Q: How does a small helical binder cover a patch of aromatic and aliphatic side chains while accommodating the charged groups around it? That is the problem posed by this site on COX assembly mitochondrial protein from Pancrustacea.

The target sequence: MSGPYKNRGGPHGLGDPDDKSLRKVESNVLVPKKMREIARIEKCTKEVEEFTKCCKESSYAMVVTCRPQNTDLWDCMGKWFKDEEFRERCTQEYLVERTEYRRTGLTKKQRSMQQEAPIA

The starting minibinder, 66 residues long: SRALTQRMADFLLEAPTSDMSEAEIIRRLRRLVRSMLAEAPESEKEEIRAAGRAALDFIREEFERQ

The predicted pose of the binder on its target:
């Protein structure tokens, strides 16, 4: 349904799904958060594994004891934060997810749960 | 508690600790505990508070050693 609020709030009041621009909080907070998530999964996997192992072994002491492993992780991630192609990729992935959220009213997790429900 | 240690590990994955003061780490730990308390059922809240106190004590002792 199109109406007087189409250009301001989109079909669910969550924003225009066709808007491709980023707000400051998106550029400064949400895209960098996406970059950290993807870098941990795809680029710095060994460093994440070593850090995670240390955390399991150290319990509450991890904030001090696992500092070397945390430093290694963030050195690796810092390299990818400087990579312009990586940032652009993460920005596009963020925008795709935002578009789907604005269009459907459902988060990625919510849509995933609906699609993976048992057929039988 | 395992829930608190998981949240601490997640926090360390979101921000480097090498440049954080003891005060900053403690501030963020209190924020984590407050968030956990807001989400938890009443029956779990005292366990979360106790875990938070234990973690604070441990962190302060580790910083005193340095």
């Amino acid at each position: 349904m199109s109406g007087p609020y189409k250009n301001r709030g989109g079909p669910h009041g969550l924003g225009d799904p066709d808007d491709k621009s980023l707000r400051k909080v998106e550029s400064n907070v949400l895209v960098p958060k996406k970059m950290r998530e993807i870098a941990r999964i795809e680029k710095c996997t060994k460093e994440v594994e070593e850090f995670t192992k240390c955390c399991k072994e150290s319990s509450y002491a991890m904030v001090v004891t696992c500092r070397p492993q945390n430093t290694d992780l963030w050195d690796c991630m810092g390299k990818w934060f400087k990579d312009e192609e990586f940032r652009e990729r993460c920005t596009q992935e963020y925008l795709v997810e935002r578009t789907e959220y604005r269009r459907t009213g459902l988060t990625k997790k919510q849509r995933s749960m609906q699609q993976e429900a048992p057929i039988a | 508690s395992r829930a608190l240690t998981q949240r601490m590990a997640d926090f360390l994955l979101e921000a480097p600790t090498s440049d954080m003061s003891e005060a900053e780490i403690i501030r963020r730990l209190r924020r984590l505990v407050r968030s956990m308390l807001a989400e938890a059922p009443e029956s779990e809240k005292e366990e979360i508070r106790a875990a938070g106190r234990a973690a604070l004590d441990f962190i302060r002792e580790e910083f005193e050693r340095q």

A: Comparing substitutions one at a time shows which chemistry suits each position. Every structure and effect here comes from a structural model, so each is plausible but unconfirmed by measurement.

Q: What does L12H do in the binder's first helix?

A: Predicted affinity decreases. Leu12 lies against the target's Phe51, Met62 and Val63, with backbone hydrogen bonds to Asn70 and Trp74. The histidine variant cannot be placed reliably, perhaps because a polar ring suits this oily patch poorly.

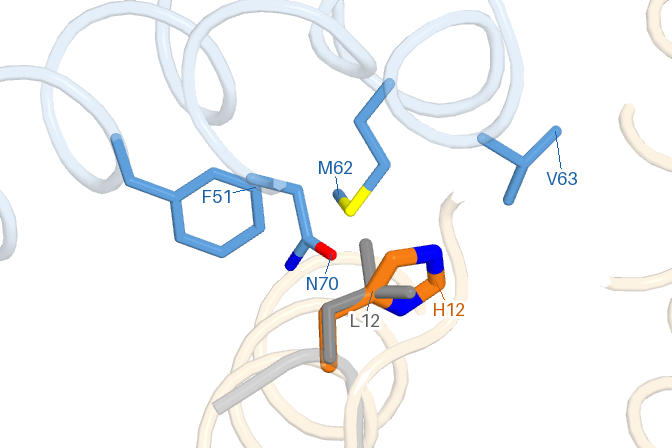
L12H near target Phe51, Met62, Val63 and Asn70, with the old side chain gray, the new one orange and target residues blue. Throughout, dashed lines are the polar contacts of just the one model drawn; the discussion ignores those that don't recur across predictions.

Q: And M8E, one turn earlier?

A: Predicted affinity is lower than for the starting design. Met8 rests on the target's Tyr60 and Met62, whereas glutamate yields no dependable binding mode. Burying a charge there is probably costly.

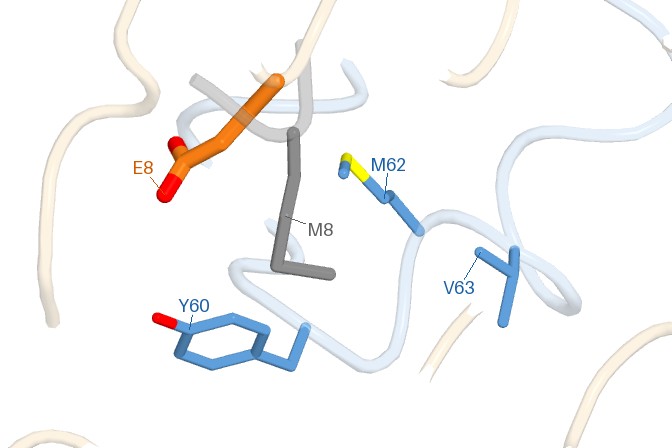
M8E with target Tyr60, Met62 and Val63.

Q: How does L12F fare?

A: Predicted affinity is about the same. Phenylalanine retains the target's Phe51, Val63 and Asn70 as partners but loses Met62 and Trp74, and the salt bridge from binder Glu14 to target Arg36 disappears. A large nonpolar replacement seems tolerable, though leucine stays.

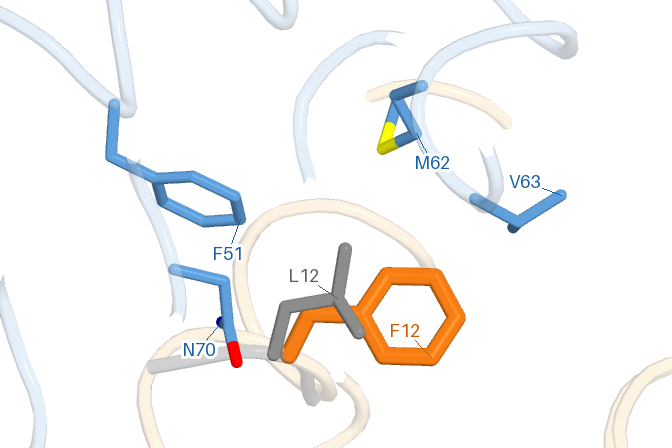
L12F with target Phe51, Met62, Val63 and Asn70.

Q: What about I59V, in the third helix?

A: Predicted affinity holds steady. Valine is one carbon smaller but still reaches the target's Val63, as isoleucine does. Elsewhere, binder Thr17 loses a hydrogen bond to target Asn70 at no evident cost.

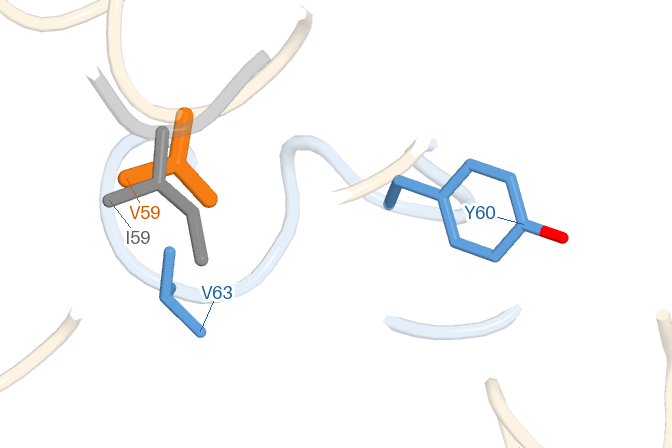
I59V beside target Tyr60 and Val63.

Q: And A55R, in the same helix?

A: This substitution lowers predicted affinity. Ala55 sits against the target's Tyr60, and the arginine variant has no trustworthy placement. Its long, positively charged side chain may not fit this arrangement of the helices.

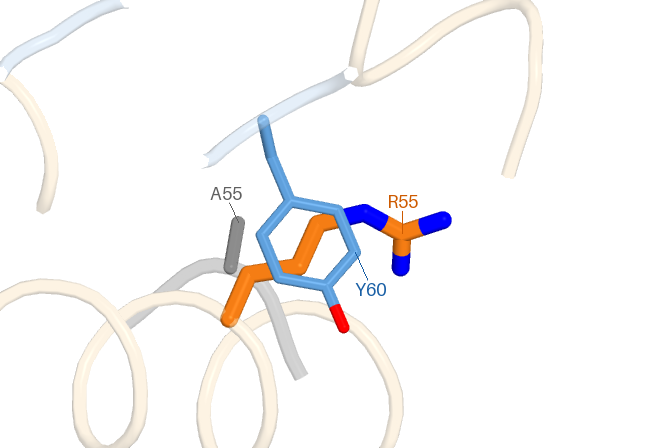
A55R beside target Tyr60.

Q: What happens with L12V?

A: Predicted affinity decreases, so the starting design remains the current lead. No convincing complex emerges with valine, which may be too short to fill leucine's place against the target's Phe51, Met62 and Val63. Together with histidine and phenylalanine, it suggests that this position needs both bulk and hydrophobicity.

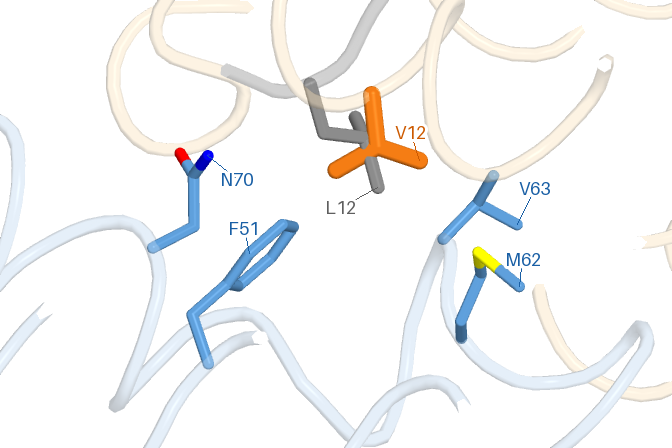
L12V with target Phe51, Met62, Val63 and Asn70.

Q: What does E47Q do in the third helix?

A: Predicted affinity increases greatly, and this variant becomes the current lead. Glu47 has no consistent target partner, while Gln47 lies against the target's Tyr60. The amide is similar in size but neutral, which may make it easier to shield from water beside the ring.

The binder also shifts. Its Leu13, Pro16 and Thr17 now meet the target's Val48, Leu73 and Met77, respectively. Binder Leu4 and Met8 no longer pack against Tyr60, and Leu12 loses its backbone hydrogen bond to target Asn70. The gain may reflect this whole rearrangement.

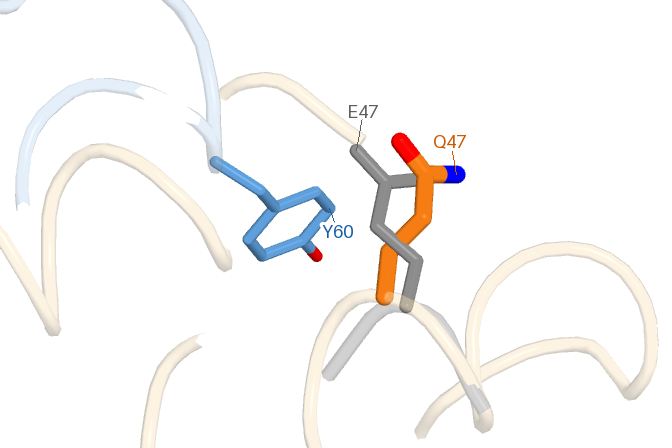
E47Q beside target Tyr60, with the old binder superimposed on the new pose.

Q: With Gln47 in place, what about P16A in the first helix?

A: Predicted affinity is higher, and the current lead now carries both substitutions. Alanine keeps proline's contacts with the target's Leu73 and Trp74, and binder Thr17 also reaches Leu73. Binder Leu13 loses target Phe51, and binder Ala54 loses a backbone hydrogen bond to target Arg67. These exchanges do not clearly explain the gain; alanine may simply suit the helix better, since it restores the backbone NH that proline lacks.

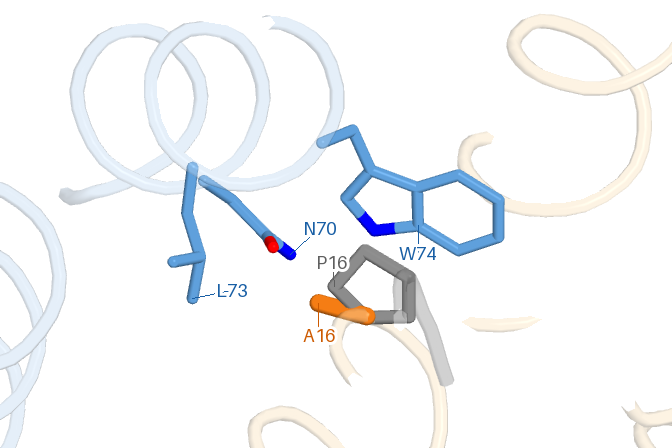
P16A with target Asn70, Leu73 and Trp74.

Q: Does the charge reversal E64R matter, near the end of the third helix?

A: Predicted affinity is essentially unchanged. Neither side chain engages the target consistently. Binder Leu4 and Phe58 gain contacts with target Tyr60 and Thr71, respectively, while binder Glu61 loses its salt bridge to target Arg67.

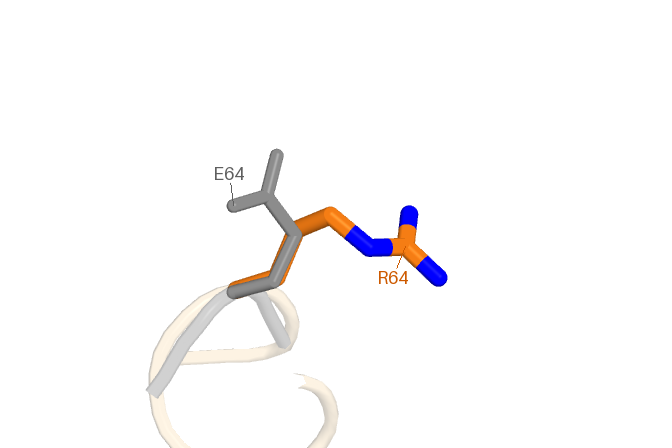
E64R, with no target residue near enough to draw.

Q: How does Q47T compare?

A: It roughly matches the current lead in predicted affinity, so glutamine stays. Threonine also lies against the target's Tyr60, suggesting that losing glutamate's charge matters more than having an amide.

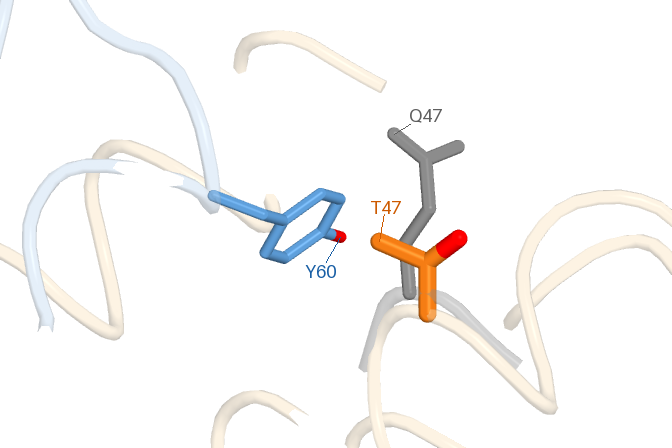
Q47T beside target Tyr60.

Q: And S1T, at the binder's amino terminus?

A: There is no clear change in predicted affinity. Ser1 makes a backbone hydrogen bond to the target's Tyr60, which threonine only grazes. That bond appears to contribute little.

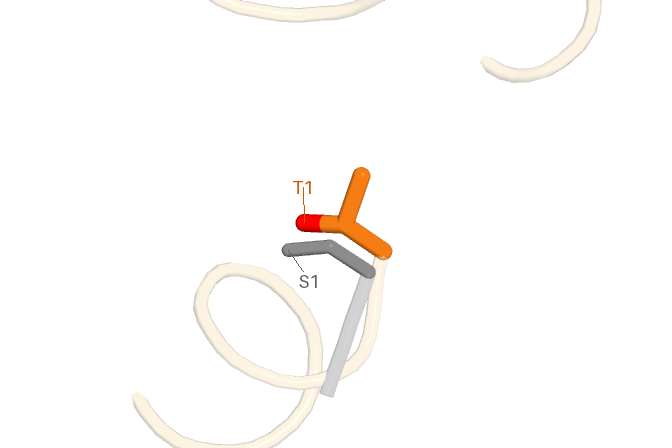
S1T, with no target residue within drawing range.

Q: What comes of A55E?

A: Predicted affinity stays level. Since the shift, Ala55 faces the target's Val63 instead of Tyr60, and glutamate preserves that contact. This setting may leave more room than arginine has in the starting pose, but charge and pose both differ, so the cause is uncertain.

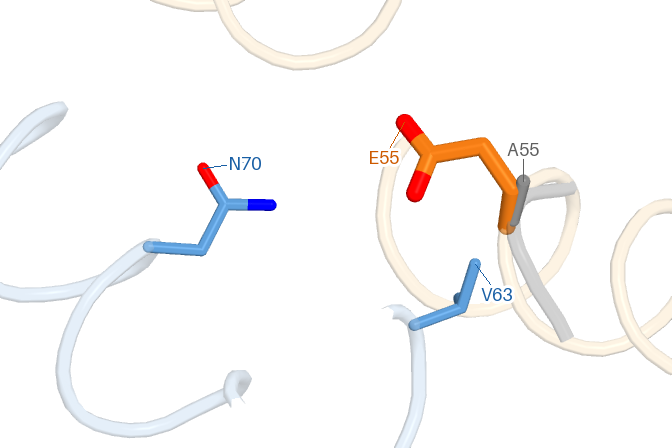
A55E with target Val63 and Asn70.

Q: And A55T, at the same position?

A: Again, predicted affinity is similar. Threonine hardly reaches the target's Val63, while binder Ile59 gains contact with target Trp74, possibly compensating. Alanine is retained.

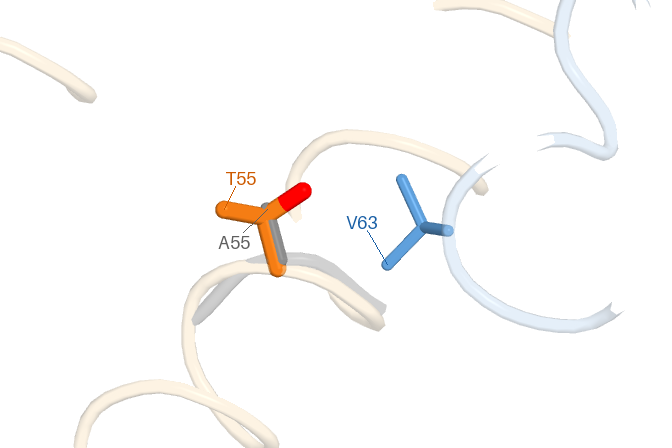
A55T beside target Val63.

Q: What does L4M do, early in the first helix?

A: It leaves predicted affinity about where it is. Flexible methionine settles against the target's Tyr60, which leucine only brushes in the current lead, but the added contact brings no apparent benefit.

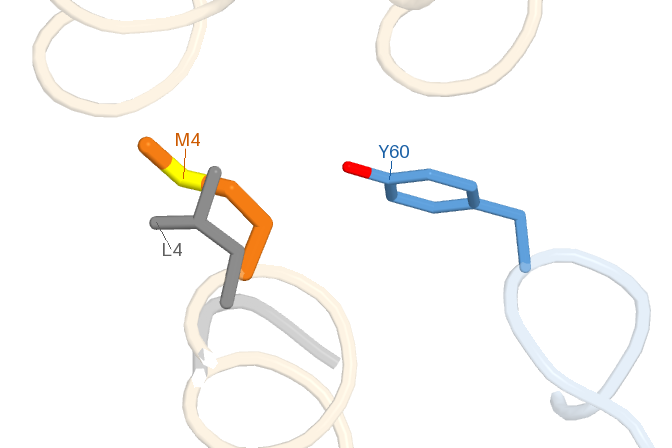
L4M beside target Tyr60.

Q: How about A9Q, further along that helix?

A: Predicted affinity is comparable. Both residues touch the target's Cys55 and Met62, so glutamine's methylene groups may stand in for alanine's methyl.

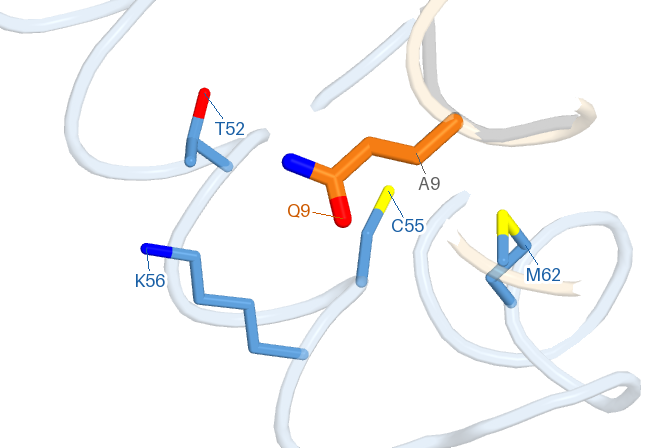
A9Q with target Thr52, Cys55, Lys56 and Met62.

Q: And S18Q, in the loop after it?

A: Predicted affinity hardly moves. Ser18 forms a backbone hydrogen bond with the target's Arg36, while glutamine makes only glancing contact, so this bond also seems dispensable.

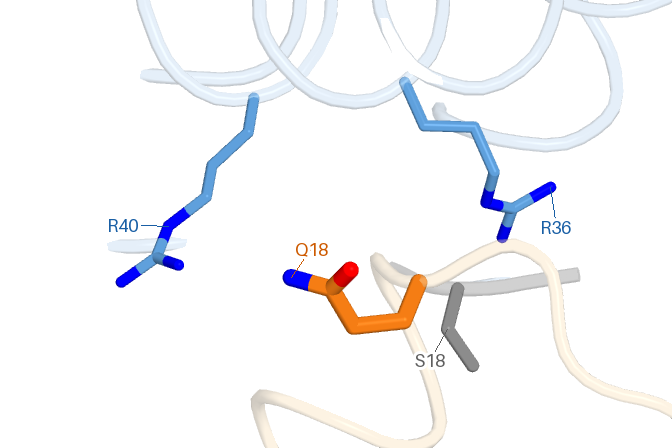
S18Q with target Arg36 and Arg40.

Q: Which variant ranks highest overall?

A: The lead carrying E47Q and P16A, whose predicted affinity is far higher than the starting design's. Several variants of it are about equal, but their substitutions are not carried forward.

Its sequence: SRALTQRMADFLLEAATSDMSEAEIIRRLRRLVRSMLAEAPESEKEQIRAAGRAALDFIREEFERQ

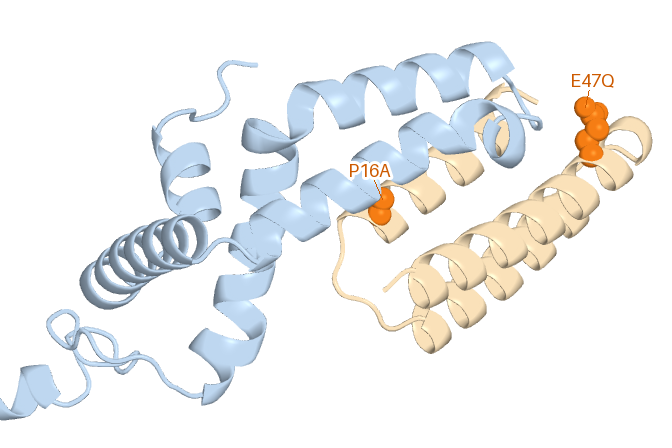
The whole final complex, with the target pale blue, the binder pale orange and the P16A and E47Q side chains as orange spheres.

Q: What does this target want from a binder?

A: The predictions favor a nonpolar face on the first helix, with leucine or phenylalanine at position 12 against the target's Phe51, methionine at 8 against Met62, and alanine over proline at 16 beside Leu73 and Trp74. On the third helix, they favor a neutral residue at 47, glutamine or threonine, against the target's Tyr60.

In the modelled complex, binder Phe58 and Phe63 also cover target Trp74, while binder Asp19, Glu61 and Arg65 pair with target Arg36, Arg67 and Asp75, respectively, although no variant tests those binder positions. Positions 1, 4, 9, 18, 55 and 64 tolerate the substitutions made in the final lead.

The predictions argue against glutamate at 8 or 47 and histidine or valine at 12, and against arginine at 55, at least in the starting pose.